The target was a CdiI immunity protein domain-containing protein from Melghirimyces algeriensis, possibly a single domain of it. Its binding site combined a helical surface with neighbouring strands and loops.

Target sequence: MTYIMAFYLKCGDVLLGTLYPDDTDFPWIYCQFEPTEHFEEVKPLFDQVCKLTEKDYEDAPDDWETAGRLLDEIHAKCQLIDDHGHQALIGQISGNEASLRLYT

Starting nanobody sequence: EVQLQASGGGLVQAGGSLRLSCAASRSLFSLYTVGWYRQAPGKQRELVASIIGARYINYPDSVKGRFAISRDNAENTVYLQMNSLKPEDTAVYYCNTEDLKGREFWGQGTQVTVSS

Predicted complex (target, then binder):
């Protein structure tokens, strides 16, 4: 039996977008992402994380450290919560695709 | 590749304490998750403590309130403080990380033995 589940990306009370699970590689869930107009405020942060990790760590260690600090800042400002109140951590967002990690 | 060096294991009496250390070969900010697992003979490896995304700390009920995970970002080291140790905590303890792309890395284990 397959459940349709959604996760909601919020920054404070503002909805930034909705994540629809597409594939699972526990504890990671890969999703289709539907942004709201409010996502544009944080989109540069997510884009920068993706850009900073384009090269392998060995070729760009300082970029990876910067990406990690940005991701930590994102996690401090925004939360991801499902229909049942369960939280998860947002991973990468690129275009209409996103990843999230369960806390387990 | 991330190299992880776990240390601090040993023999301790029940009720005692130990502090495990795990030194990472690169910045902890370049890693998404850091954590500790344990495996007793004949048992499956189990999570003991983790820090996910640098902020979320997770413990199973069996150790909650007795164990504390922490990280020192300047020294790239993860710690596990183990208090009120019980014989059932006897196991090989392993540190583990995920990088920002979700790739896992494991350290060599350190033996913890809790005697009655």
């Amino acid at each position: 039996m397959t459940y349709i589940m959604a996760f909601y990306l919020k920054c404070g009370d503002v909805l930034l977008g909705t994540l629809y699970p597409d594939d699972t590689d526990f504890p990671w869930i890969y999703c289709q992402f539907e942004p709201t107009e409010h996502f544009e405020e944080v989109k540069p942060l997510f884009d920068q994380v993706c850009k900073l990790t384009e090269k392998d760590y060995e070729d760009a260690p300082d970029d990876w450290e910067t990406a990690g600090r940005l991701l930590d800042e994102i996690h401090a400002k925004c939360q991801l919560i499902d229909d049942h109140g369960h939280q998860a951590l947002i991973g990468q967002i690129s275009g209409n695709e996103a990843s999230l990690r369960l806390y387990t | 590749e991330v190299q992880l060096q776990a240390s601090g294991g040993g023999l301790v009496q029940a009720g005692g304490s130990l502090r495990l250390s795990c030194a990472a070969s690169r910045s902890l900010f370049s890693l998404y998750t850091v954590g500790w697992y344990r495996q007793a003979p004949g048992k499956q490896r189990e999570l003991v403590a983790s820090i996910i995304g640098a902020r979320y700390i997770n413990y199973p009920d069996s150790v909650k309130g007795r164990f504390a995970i922490s990280r020192d970002n300047a020294e790239n080291t993860v710690y596990l403080q183990m208090n009120s140790l019980k014989p059932e905590d006897t196991a090989v303890y392993y540190c583990n990380t995920e990088d920002l792309k979700g790739r896992e890395f494991w350290g060599q284990g350190t033996q913890v033995t809790v005697s009655s």

Initially, the binder's CDR1 and CDR3 loops lay against the helices around target Tyr57 and Trp64. Binder Tyr32 sat where helix met strands, while CDR2 reached target Arg101 and Tyr103. Every structure, gain, loss and neutral result here was estimated by computation, not measured. All swaps were made in the binder, and each mutant was compared with the current lead, initially the starting nanobody.

## Mutant 1: p.Ile52Leu and p.Gly102Asn

Ile52 in CDR2 rested against target Leu89, Arg101 and Tyr103, while Gly102 in CDR3 grazed target Trp28. Swapping them for leucine and asparagine was predicted to be severely damaging. No reliable binding arrangement emerged, so contacts could not explain the loss or assign it to either swap.

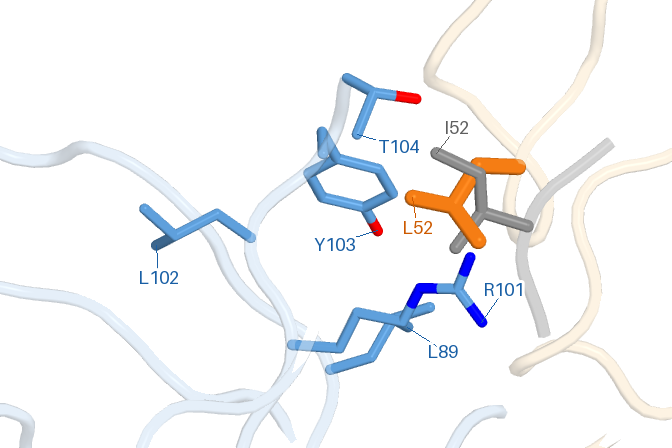
The p.Ile52Leu swap, with the old side chain in gray, the new in orange and target residues, including Leu89, Arg101 and Tyr103, in blue. Throughout, dashed lines are the polar contacts of just the one model drawn; a bond that most other predictions lack is treated as absent in the text.

## Mutant 2: p.Ser30Pro and p.Arg103Tyr

Proline replaced CDR1 Ser30, which touched target Tyr57 and Trp64, and tyrosine replaced CDR3 Arg103, which skimmed that same tryptophan. The result was a large predicted loss, and the binder could not be placed with confidence. Proline restricts the backbone and may have distorted CDR1, but its effect was not isolated.

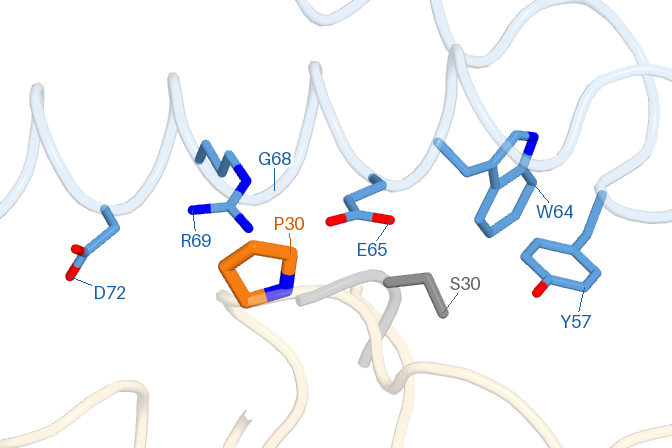
The p.Ser30Pro swap, overlaid on the lead's pose near target Tyr57, Trp64 and Glu65.

## Mutant 3: p.Phe29Gly and p.Ile52Leu

Phe29 in CDR1, which leaned on target Arg69, became glycine, and binder Ile52, beside target Leu89, Arg101 and Tyr103, again became leucine. This pair was predicted to be advantageous and became the current lead.

Leu52 kept target Arg101 and Tyr103, and Gly29 only brushed the helix. Binder Ser27 and Lys101 gained hydrogen bonds to target Glu65 and Thr53, respectively, although binder Arg55 lost its salt bridge to target Asp72. Removing the ring may have let CDR1 settle differently. The result also cast suspicion on Asn102 in the first mutant.

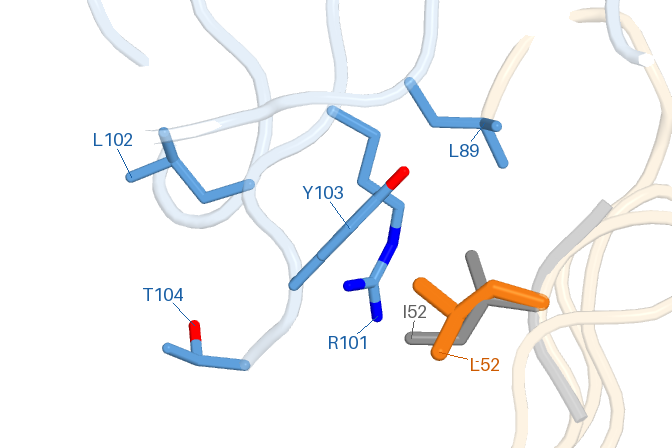
The p.Ile52Leu swap beside target Leu89, Arg101 and Tyr103.

## Mutant 4: p.Leu52Arg

The newly installed Leu52, in contact with target Arg101 and Tyr103, was changed to arginine. The mutant underperformed badly in silico and yielded no trustworthy pose. A longer, positively charged side chain probably fitted poorly beside the target's own arginine.

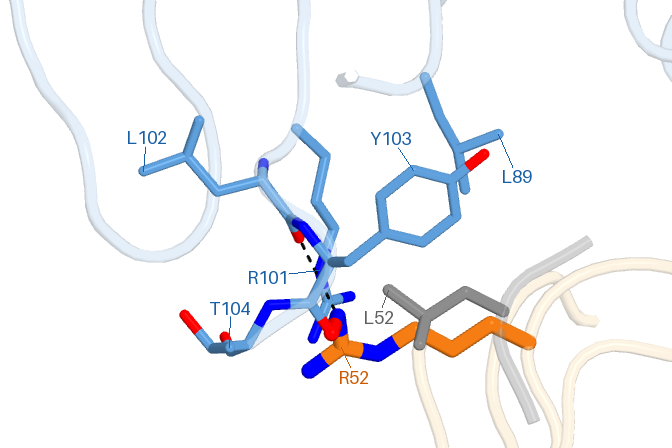
The p.Leu52Arg swap with target Leu89, Arg101 and Tyr103.

## Mutant 5: p.Arg26Val and p.Thr33Ser

Within CDR1, Arg26 lay against target Tyr57 and Thr33 against target Arg101. Shortening them to valine and serine gave a predicted gain, and both swaps were carried forward.

Val26 still met target Tyr57, whereas Ser33 had no lasting partner. New hydrogen bonds joined the backbone of binder Ser27 to target Tyr57, and binder Tyr32 to the backbone of target Leu89, while that from binder Lys101 to target Thr53 disappeared. Compact valine may have let the loop approach the tyrosine more closely, though neither swap was tested alone.

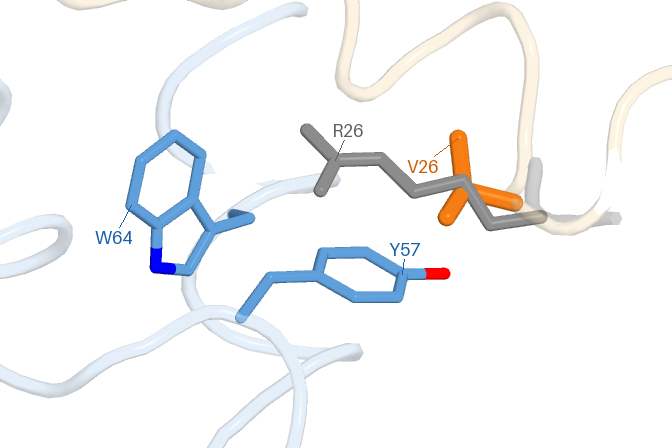
The p.Arg26Val swap next to target Tyr57 and Trp64.

## Mutant 6: p.Gly29His and p.Leu52Ile

Histidine replaced Gly29, which lightly touched target Trp64, Glu65 and Gly68, and Leu52, against target Arg101 and Tyr103, reverted to isoleucine. The pair was predicted to be tolerated, with no clear benefit, so the lead stood.

His29 hydrogen-bonded to target Arg69 and Ile52 kept leucine's partners, but binder Ser27 lost its backbone bond to target Tyr57. The contacts gained and lost apparently balanced out.

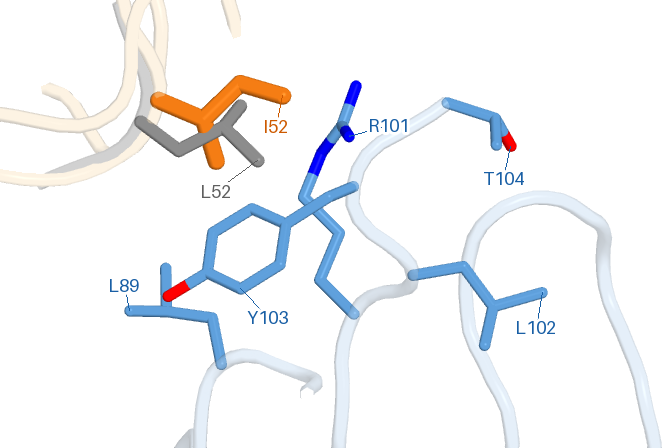
The p.Leu52Ile swap near target Leu89, Arg101 and Tyr103.

## Mutant 7: p.Tyr32Phe

Tyr32 in CDR1 nestled among target Trp28, Leu71, His75, Leu89 and Arg101, hydrogen-bonding to the backbone of target Leu89 and Ile90. The swap to phenylalanine, which removed only the hydroxyl, was expected to enhance affinity, and this mutant became the current lead.

Phe32 kept the same neighbours around its ring without the hydrogen bonds. Burying a hydroxyl means stripping away its water, and in this largely nonpolar pocket the bonds may not have repaid that cost.

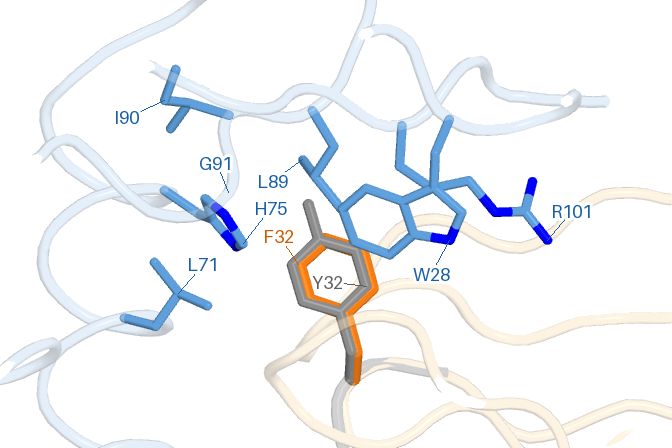
The p.Tyr32Phe swap among target Trp28, Leu71, His75, Leu89, Ile90 and Arg101.

## Mutant 8: p.Ser30Phe and p.Phe32Val

Ser30, beside target Tyr57 and Trp64, grew to phenylalanine, while the pocket residue Phe32 shrank to valine. A large predicted loss followed.

Phe30 kept serine's partners, but Val32 reached only target Trp28 and Leu89, and binder Ser27 lost its hydrogen bonds. An underfilled pocket, crowding at position 30, or both could have been responsible.

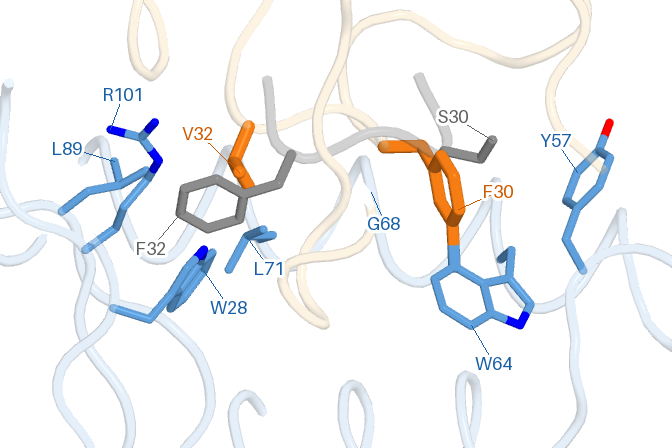
The p.Phe32Val and p.Ser30Phe swaps with target Trp28, Tyr57, Trp64 and Leu89.

## Mutant 9: p.Phe32Ser

Phe32 alone was changed, putting serine amid target Trp28, Leu71, His75, Leu89 and Arg101. This was expected to reduce affinity sharply. Ser32 retained just a glancing contact with target Trp28, suggesting that a small polar group could not replace the ring's broad nonpolar surface.

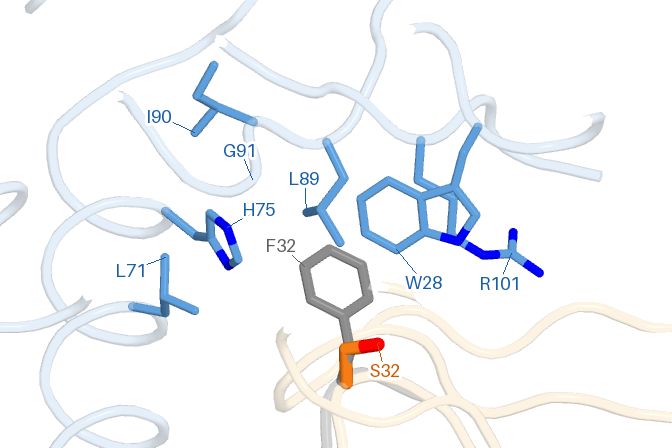
The p.Phe32Ser swap amid target Trp28, Leu71, His75 and Leu89.

## Mutant 10: p.Ser30Arg and p.Tyr56Met

Arginine replaced Ser30, next to target Tyr57 and Trp64, and methionine replaced CDR2 Tyr56, which rested on target Tyr103. The combination was predicted to be strongly damaging.

Arg30 formed a salt bridge with target Glu65, and Met56 still touched target Tyr103. However, binder Ser27 lost its backbone bond to target Tyr57, and binder Leu52 parted from target Arg101. Extra bulk in CDR1 or the missing CDR2 ring may have outweighed the new charge pair.

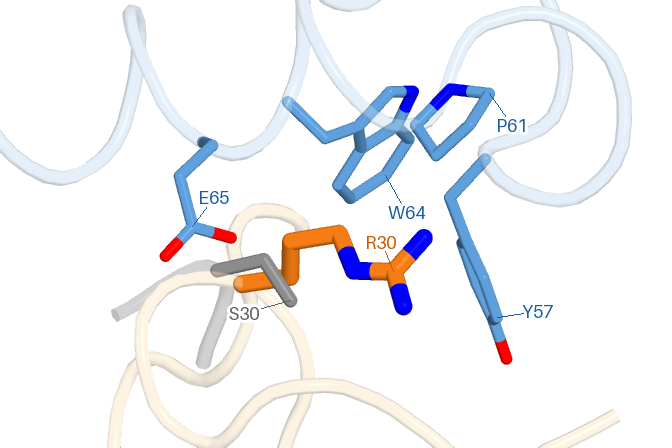
The p.Ser30Arg swap beside target Tyr57, Pro61, Trp64 and Glu65.

## Mutant 11: p.Leu100Ile and p.Lys101Gln

In CDR3, Leu100 covered target Thr53, Trp64, Ala67 and Gly68, while Lys101 lay along target Thr53 and Trp64. With isoleucine and glutamine in their places, the mutant underperformed the current lead in silico.

Ile100 traded target Gly68 for Leu71. Gln101 preserved a hydrogen bond to the backbone of target Thr53 but no longer packed against that residue. Altered branching and a shorter hydrocarbon stretch may have matched the helices less well.

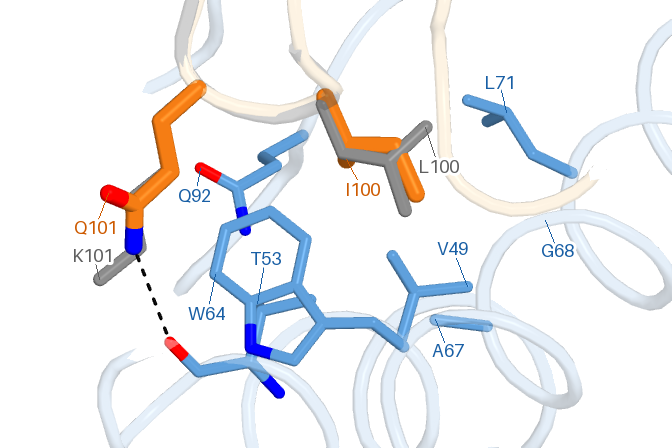
The p.Leu100Ile and p.Lys101Gln swaps near target Thr53, Trp64, Ala67, Gly68 and Leu71.

## Mutant 12: p.Gly29Asp and p.Leu100Gln

Gly29, at the fringe of target Trp64, Glu65, Gly68 and Arg69, became aspartate, and Leu100, on the patch around target Ala67, became glutamine. The outcome was a predicted loss.

The binder adopted a different pose, with Gln100 against target Phe26 and Asp29 lacking a consistent partner. Lost hydrophobic packing, or a negative charge near target Glu65, could have disfavored the earlier arrangement.

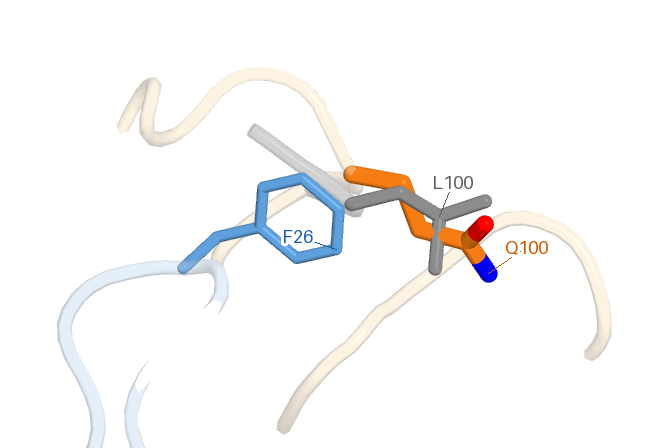
The p.Leu100Gln swap by target Phe26, with the lead overlaid on the mutant's pose.

## Mutant 13: p.Ser27Asn

Ser27 in CDR1 hydrogen-bonded to target Glu65 and, through its backbone, to target Tyr57. Asparagine here was predicted to be neutral and was not carried forward.

Asn27 preserved those bonds and added packing against target Glu65, whose backbone gained a hydrogen bond from binder Ser30. Either small polar residue seemed able to do the job.

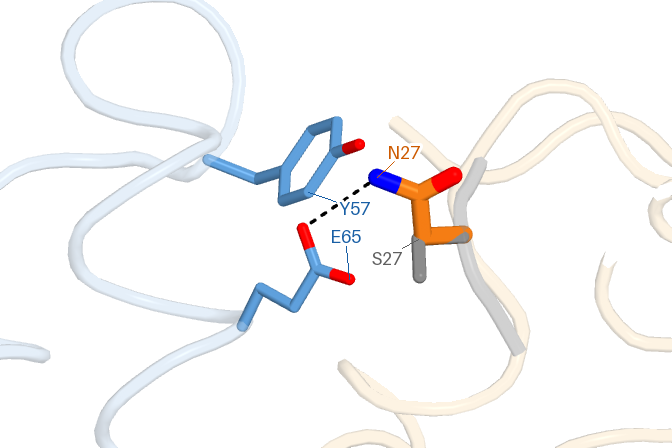
The p.Ser27Asn swap with target Tyr57 and Glu65.

## Mutant 14: p.Phe32Trp and p.Arg55Met

Phe32, in the pocket beside target Trp28, was enlarged to tryptophan, and CDR2 Arg55, touching target Ala76, became methionine. Together they were expected to reduce affinity greatly.

Trp32 reached target Gly91 but lost target Arg101, and Met55 made no stable contact. The larger ring may have fitted awkwardly, or removing a positive charge near target Asp72 may have mattered.

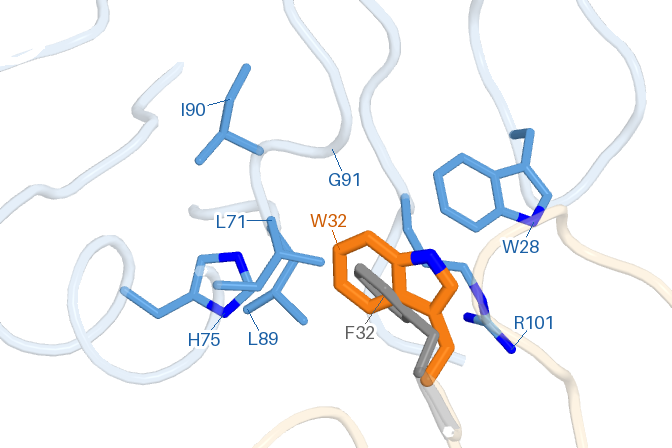
The p.Phe32Trp swap among target Trp28, Leu71, His75, Gly91 and Arg101.

## Mutant 15: p.Asp99Ile

Asp99 in CDR3, which lay against target Trp64, was swapped for isoleucine. This single change was predicted to be highly damaging. With no dependable pose, contacts offered no explanation, though aspartate may have supported a loop shape that a branched, nonpolar residue could not.

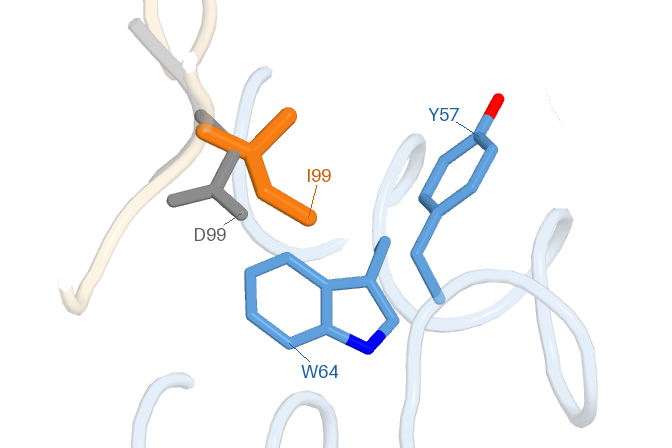
The p.Asp99Ile swap near target Tyr57 and Trp64.

## Mutant 16: p.Val26Ser and p.Ser30Val

Val26, on target Tyr57, became serine, and Ser30, against target Tyr57 and Trp64, became valine. The mutant underperformed by a wide margin in silico, and its placement on the target was uncertain. Less nonpolar surface at position 26 or added bulk at position 30 were plausible but unseparated causes.

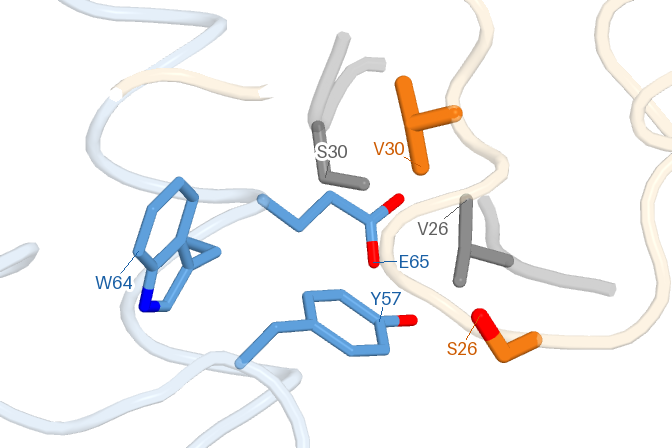
The p.Ser30Val and p.Val26Ser swaps, overlaid on the lead's pose beside target Tyr57, Trp64 and Glu65.

## The resulting design

Mutant 7 was the best design overall, carrying p.Arg26Val, p.Phe29Gly, p.Tyr32Phe, p.Thr33Ser and p.Ile52Leu. It far outperformed the starting nanobody in silico, and its interface was predicted with confidence.

Final sequence: EVQLQASGGGLVQAGGSLRLSCAASVSLGSLFSVGWYRQAPGKQRELVASILGARYINYPDSVKGRFAISRDNAENTVYLQMNSLKPEDTAVYYCNTEDLKGREFWGQGTQVTVSS

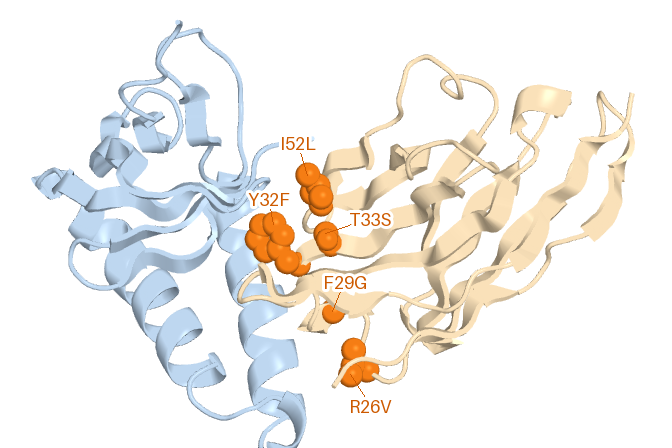
The whole final complex, with the target in pale blue, the binder in pale orange and side chains that differ from the start as orange spheres.

At binder position 32, the predictions favored phenylalanine in the pocket formed by target Trp28, Leu71, His75, Leu89 and Arg101. Along target Tyr57, Trp64 and Glu65, they favored a compact CDR1, with valine at 26, serine or asparagine at 27 and serine at 30. Leucine or isoleucine at 52 suited target Arg101 and Tyr103. In CDR3, the best design kept Asp99, Leu100 and Lys101 around target Trp64, along with the untested Glu98, which formed a salt bridge to target Arg101.

The clearest things to avoid were serine at 32, arginine at 52 and isoleucine at 99. Replacing binder Ser30 or Leu100 also always accompanied a predicted loss, though only in paired swaps. Overall, the predictions favored close fit and well-sized nonpolar side chains over simply adding hydrogen bonds or salt bridges.